# Mutations in a nanobody designed against an mRNA interferase

The target was an mRNA interferase from a Gammaproteobacteria bacterium.

Target sequence: MVENAISQQLDYGGIYLVRFDPAKGAEVGKQRPAIVLQSSSMLKAGVPTVLVCPLTSQMRPELEIIRVEIPSRDSLAQCSYAMVEHIRSISVRRITHRKLAQISQTEHSQLRDKVLIVMGFDV

Starting nanobody, numbered sequentially: QVKLEESGGGLVQAGGSLRLSCAASGSISDIQFMGWFRQAPGKEREFVADILFSNGRQYYADSVKGRFTIYRDNYKNTVYLQMNSLKPEDTAVYYCNAANRNTYDLYWGQGTQVTVSS

The predicted pose of the binder on its target:
């Protein structure tokens, strides 16, 4: 299964290029970096789809409460912002390139907190 | 736009060597990284190697580490893939690839065939 082999090479918290097109309505489109948020145990077991959080280079101050800043590093060329409200499942076949970068432990904690906010949990 | 032209493919016996070249033209200042993918018949296209233009850092797939070397010629805007100790498993069409630093759009060459006979 080609999809299982792809997922087994992915790292939790790794940043990869993802092709989001075609998109409908206000869905995030285009090719852009995204953070893999599928647990490591599921990735290593092999899965055809993974949860990802897309990044944008556009800072929107009105959305700061639900954004996590990911400074440039490694092959991530620009300071980027994780769009937590756009987390979605994608086919692993949409991952089009090698790992670009990795989120820090601090950024992971910030993502967890923002996910709880977006999902309506008390934080 | 960036245009990519590959050369250097061919037929070689196992254990042999080839050097692939990819020349970039057009909006070359927009290139973030440049390198190769390969696709064997009936298989998915897979990453081989690339080089980051900002600092020259090289990245390799595990299957080619220690055998393949990627490097850049700044004068010619050309990236080379030196492929040593070739195996029949390396038989594939090799596609040059580049990424735009601002949009991450990917540019692709037309591909060059590498065939490794046992």
């Amino acid at each position: 299964m080609v999809e299982n082999a792809i997922s087994q090479q992915l790292d939790y918290g790794g940043i990869y290029l993802v092709r989001f097109d075609p998109a409908k309505g206000a869905e995030v489109g285009k090719q852009r970096p995204a953070i893999v948020l599928q647990s490591s145990s599921m990735l290593k077991a092999g899965v055809p789809t993974v949860l990802v959080c897309p990044l944008t280079s556009q800072m929107r101050p009105e959305l700061e409460i639900i954004r996590v800043e990911i400074p440039s590093r490694d092959s991530l060329a620009q300071c980027s912002y994780a769009m937590v409200e756009h987390i979605r499942s994608i086919s692993v076949r949409r991952i089009t390139h090698r790992k670009l970068a990795q989120i820090s432990q601090t950024e992971h904690s910030q993502l967890r907190d923002k996910v709880l906010i977006v999902m309506g949990f008390d934080v | 736009q960036v245009k990519l032209e590959e050369s250097g493919g061919g037929l070689v016996q196992a254990g042999g060597s080839l050097r692939l070249s990819c020349a970039a033209s057009g909006s070359i200042s927009d290139i973030q990284f440049m390198g190769w993918f390969r696709q064997a018949p009936g298989k998915e296209r897979e990453f081989v190697a690339d080089i980051l233009f900002s600092n020259g850092r090289q990245y390799y797939a595990d299957s080619v580490k220690g055998r393949f070397t990627i490097y850049r010629d700044n004068y010619k805007n050309t990236v080379y893939l030196q492929m040593n100790s070739l195996k029949p498993e390396d038989t594939a069409v090799y596609y040059c690839n580049a990424a735009n630093r601002n949009t991450y759009d990917l540019y692709w060459g037309q591909g060059t065939q590498v065939t490794v006979s046992s």

All structures and effects on binding were computed rather than measured, and may be mistaken.

Trial 1. F33I replaced a CDR1 phenylalanine that packed against target His97 and Leu100. Predicted affinity fell sharply. No reliable pose emerged, so the new contacts were unknown, but the shorter, β-branched isoleucine probably could not fill the space left by the ring.

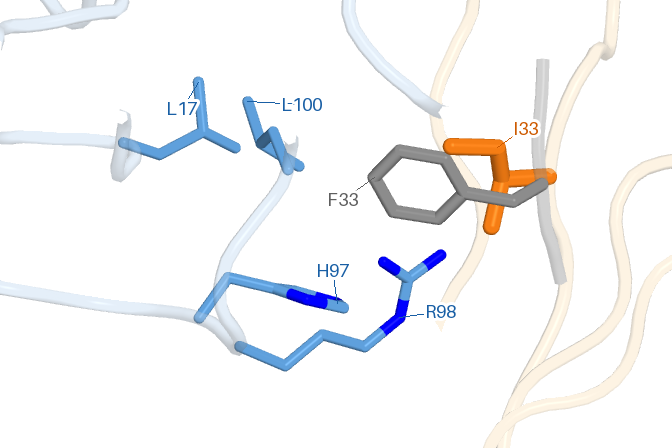
F33I, laid onto the earlier design's pose, near target Leu17, His97, Arg98 and Leu100, with the old side chain gray, the new one orange and target residues blue. Here and below, any dashes link polar atoms that lie close in one sampled model; only those that persist from model to model count as bonds in the text.

Trial 2. Y104W altered a CDR3 tyrosine that lay against target Leu17 and Pro33 and hydrogen-bonded to the backbone of target Ala77. The variant ranked better and became the incumbent, the best design so far. Trp104 kept that packing and a backbone bond to target Gln31, and also reached target Leu76 and Leu100. Burying the larger ring apparently outweighed losing the hydroxyl's bond.

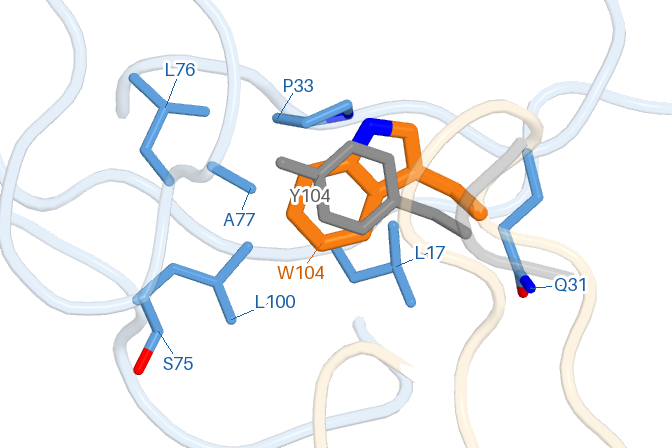
Y104W with target Leu17, Gln31, Pro33, Leu76, Ala77 and Leu100.

Trial 3. A99W+R101G changed CDR3, where Ala99 had no lasting target contact and Arg101 bonded to target Gln78 through its backbone. Predicted affinity rose, and both mutations were carried forward. Trp99 packed against target Leu17 and Gln31, while Gly101 preserved the backbone bond. Binder Trp104 left target Leu17 and gained contact with target Arg32 and Leu55. The added aromatic surface plausibly helped, although glycine may also have let the loop settle.

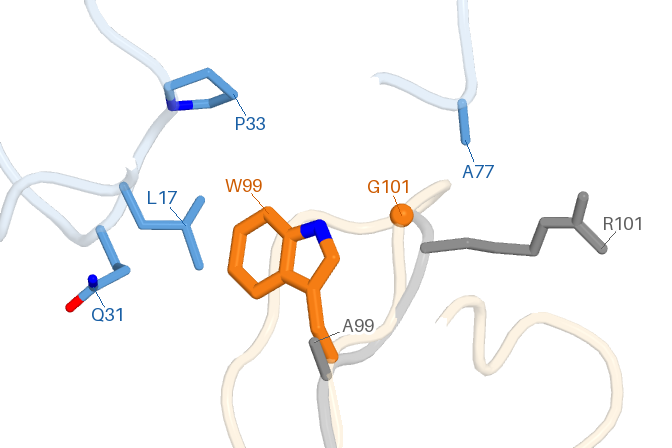
A99W+R101G with target Leu17, Gln31, Pro33 and Ala77.

Trial 4. Q32F exchanged a CDR1 glutamine that hydrogen-bonded to the backbone of target Ser75 and rested on target Ala77. This variant was predicted to bind far more weakly than the incumbent, and it could not be placed with confidence. A rigid aromatic ring may have been a poor fit beside this target loop.

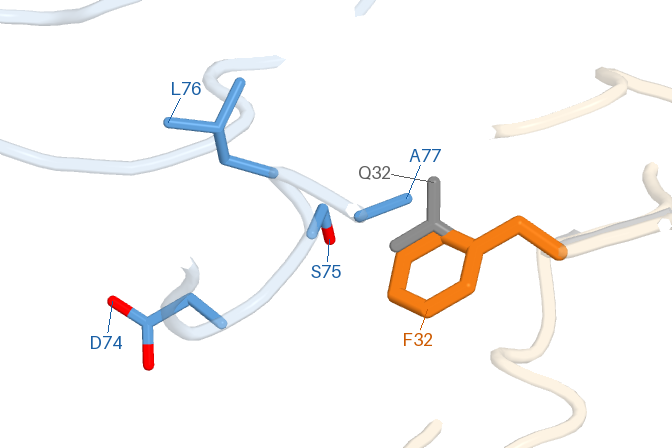
Q32F with target Asp74, Ser75, Leu76 and Ala77.

Trial 5. L52V+G101N involved CDR2 Leu52, which packed on target Ser75, and CDR3 Gly101, whose backbone bonded to target Gln78. The pair ranked worse and was dropped. Val52 only grazed target Ser75 and Arg98. Asn101 kept the backbone bond and added packing on target Ala77, but binder Asn102 lost its own bond to Gln78. Either the looser CDR2 contact or the disturbed CDR3 loop could have been responsible.

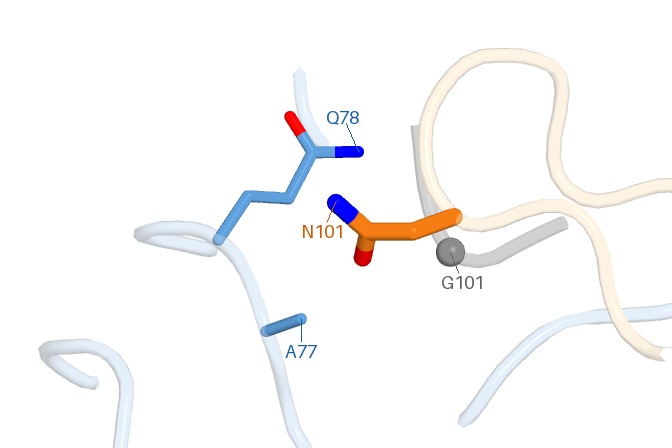
G101N with target Ala77 and Gln78.

Trial 6. F33L put leucine in place of the CDR1 ring that sat against target His97 and Leu100. The mutation was expected to hurt badly and was rejected. No dependable pose was obtained, suggesting that in this background a hydrophobic side chain alone could not stand in for the flat ring.

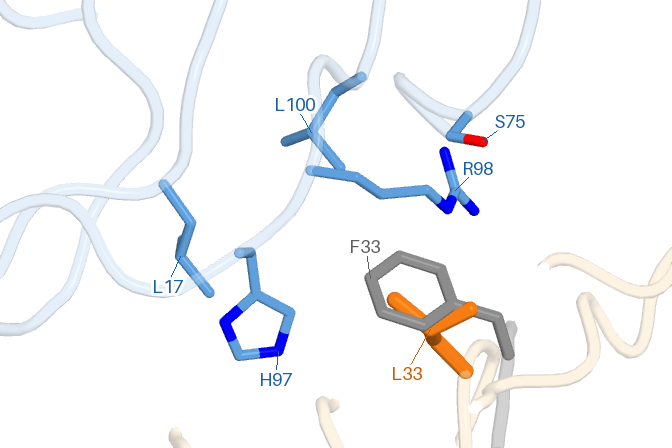
F33L with target Leu17, Ser75, His97, Arg98 and Leu100.

Trial 7. Q32N+L52D changed CDR1 Gln32, bonded to the backbone of target Ser75 and packed on Ala77, and CDR2 Leu52, which also touched Ser75. The design was predicted to bind more tightly and became the incumbent. The shorter Asn32 only brushed these target residues, whereas Asp52 formed a hydrogen bond with Ser75. A carboxylate likely suited the serine better than leucine had, though neither mutation was tested alone.

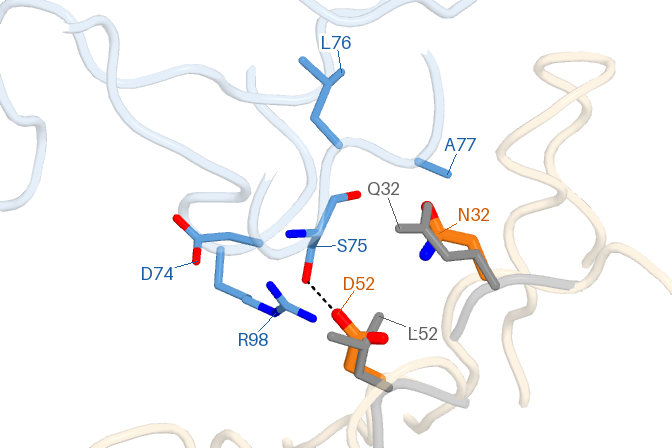
Q32N+L52D with target Asp74, Ser75, Ala77 and Arg98.

Trial 8. N32Q+F33L acted on CDR1, where Asn32 skimmed target Ser75 and Ala77, and Phe33 now packed against target Leu17, Ser75, His97 and Leu100. Predicted affinity was essentially unchanged, and the incumbent stayed. Gln32 recovered its earlier hydrogen bond and packing, while Leu33 made only glancing contacts. Leucine had been very costly in trial 6, when Gln32 was also present, so binder Asp52 may have made the interface more forgiving.

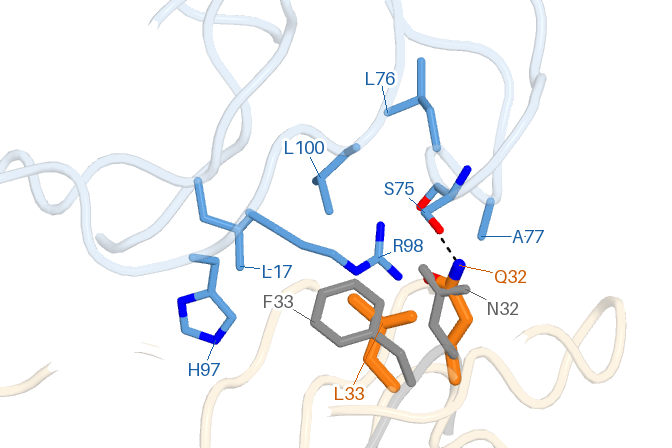
N32Q+F33L with target Leu17, Ser75, Ala77, His97 and Leu100.

Trial 9. D52S+G101A replaced the CDR2 aspartate bonded to target Ser75 and the CDR3 glycine bonded to target Gln78. The variant ranked much worse and was discarded. Ser52 had no persistent contact, Ala101 no longer made the backbone bond, and binder Phe33 came away from target His97 and Leu100. The missing hydrogen bonds probably let the nanobody shift, but the cost could not be assigned to either mutation.

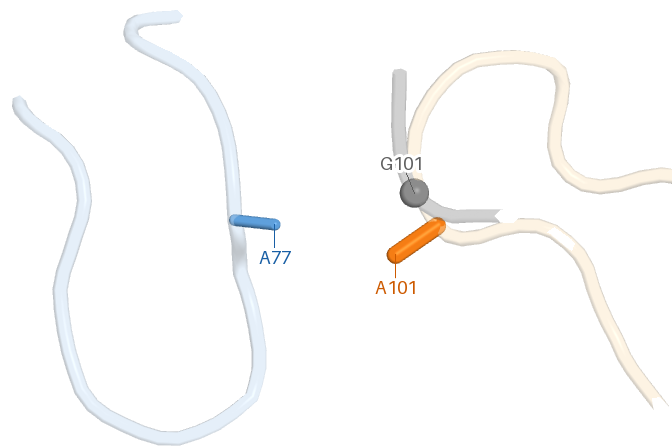
G101A with target Ala77.

Trial 10. F33I+N102E combined changes to CDR1 Phe33, seated among target Leu17, Ser75, His97 and Leu100, and CDR3 Asn102, whose backbone bonded to target Gln78. Predicted affinity fell steeply, leaving the incumbent in place. Glu102 retained the backbone bond, but Ile33 made scant contact with the target. Given trial 1, isoleucine was the likelier cause.

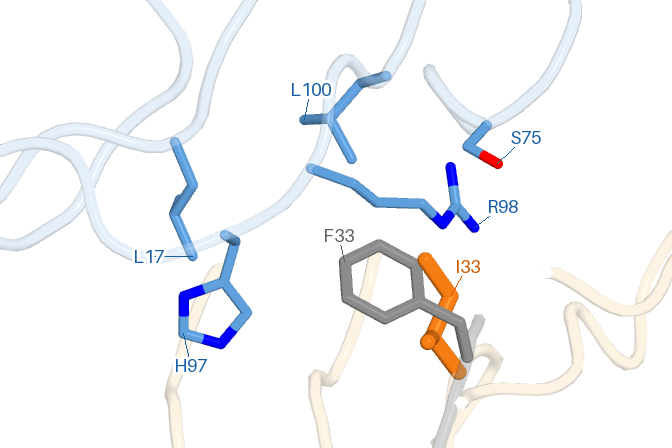
F33I with target Leu17, Ser75, His97, Arg98 and Leu100.

Trial 11. W104M+L106S modified CDR3, where Trp104 packed against target Arg32, Pro33, Leu55, Thr56, Ser57 and Ser80, and Leu106 against target Gln31 and His97. Weaker binding was predicted, and neither mutation was kept. Met104 touched target Lys30, Arg32 and Pro33 but did not reach the rest of the tryptophan's site. Its backbone and Ser106 both hydrogen-bonded to target Gln31, while binder Phe33 lost contact with target His97. The new polar bonds apparently did not repay the lost packing.

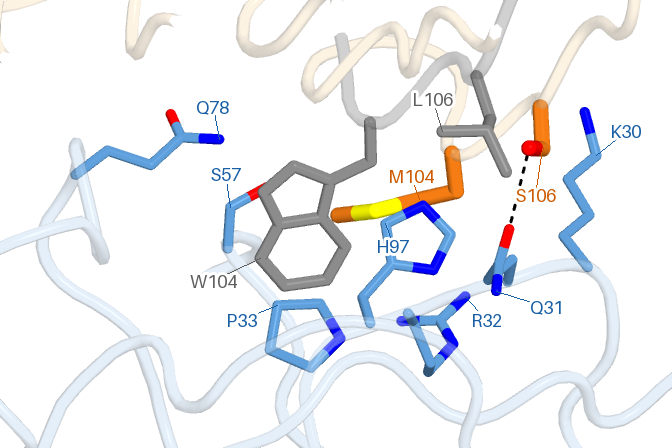
W104M+L106S with target Lys30, Gln31, Arg32, Pro33, Ser57 and His97.

Trial 12. N32Y replaced the CDR1 asparagine that lay lightly against target Ser75 and Ala77. It ranked worse than the incumbent. Tyr32 packed on both residues and hydrogen-bonded to the backbone of target Asp74, so the contacts did not explain the loss. Together with trial 4, the result suggested that this position accommodated aromatic rings poorly.

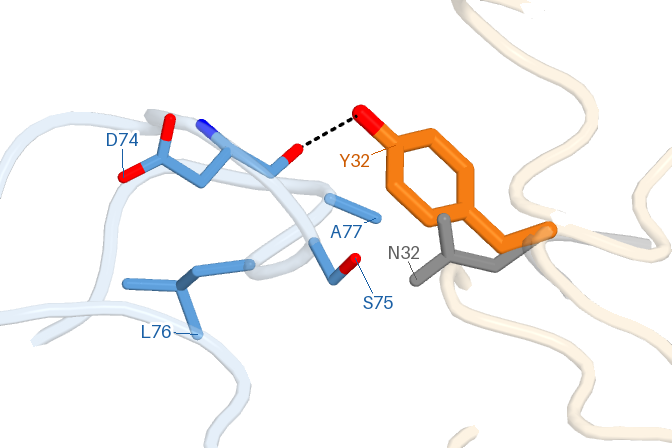
N32Y with target Asp74, Ser75, Leu76 and Ala77.

Trial 13. Y59W+N102P changed CDR2 Tyr59, which packed against target Arg98, and CDR3 Asn102, whose backbone bonded to target Gln78. The combination was expected to hurt and was set aside. Trp59 and Pro102 preserved those interactions, leaving no evident cause among the contacts. The bulkier ring or proline's restricted backbone may have introduced strain.

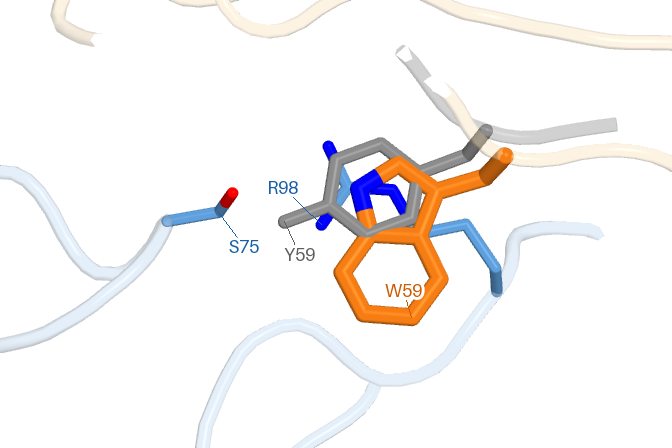
Y59W with target Ser75 and Arg98.

Trial 14. F33I+D50E substituted CDR1 Phe33, in its site by target His97 and Leu100, and CDR2 Asp50, which packed and formed a salt bridge with target Arg98. The variant was predicted to bind much more weakly and was not retained. Glu50 kept the salt bridge and added a hydrogen bond to target His97, but Ile33 merely grazed target Ser75 and Arg98. Loss of the ring's packing was again the probable cause.

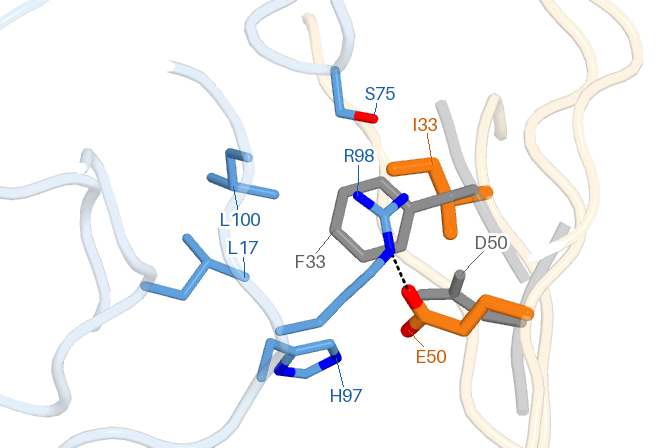
F33I+D50E with target Leu17, Ser75, His97, Arg98 and Leu100.

Trial 15. W104F+L106K replaced CDR3 Trp104, which spanned the target surface from Pro33 to Ser80, and Leu106, which rested on target Gln31 and His97. A large fall in predicted affinity followed, and no credible pose was found. Phenylalanine may have underfilled the site, or lysine may have placed a charge where nonpolar packing was needed.

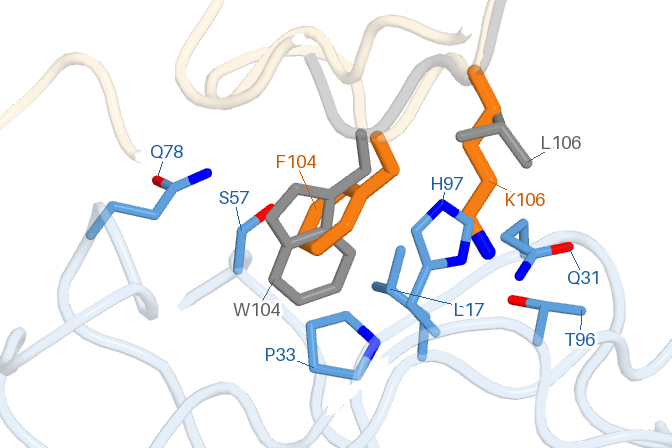
W104F+L106K, laid onto the earlier design's pose, with target Leu17, Gln31, Pro33, Ser57 and His97.

The best design was that of trial 7, carrying Q32N+L52D+A99W+R101G+Y104W. It ranked far better than the starting nanobody, and its interface was modelled with confidence.

Final sequence: QVKLEESGGGLVQAGGSLRLSCAASGSISDINFMGWFRQAPGKEREFVADIDFSNGRQYYADSVKGRFTIYRDNYKNTVYLQMNSLKPEDTAVYYCNAWNGNTWDLYWGQGTQVTVSS

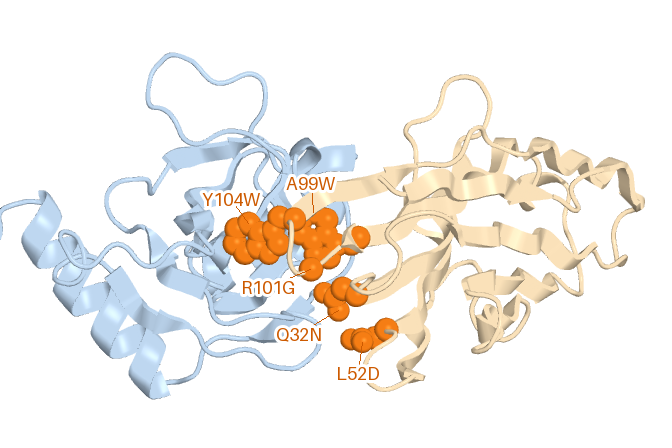
The final complex, with the target pale blue, the binder pale orange and side chains that differ from the start as orange spheres.

The predictions favored a binder built around large aromatic side chains: Phe33 against target Leu17, His97 and Leu100, Trp104 against target Arg32, Pro33 and Leu55, and probably Trp99 against target Leu17 and Gln31. Binder Leu106 and framework Phe37 added packing on target His97, to which binder Asn97 hydrogen-bonded.

Acidic residues supported this core in the models, with binder Asp52 bonded to target Ser75 and binder Glu44 paired with target Arg93. Binder Asp50 formed a salt bridge with target Arg98, on which binder Phe47 and Tyr59 also packed. Backbone bonds from binder Gly101 and Asn102 held target Gln78, and binder position 32 did best with an amide side chain.

The predictions disfavored aromatic rings at binder position 32, isoleucine at 33, and shrinking Trp104 while making position 106 polar. Leucine at 33 was tolerated only in a design that carried Asp52. Extra hydrogen bonds did not rescue variants that gave up the central aromatic packing.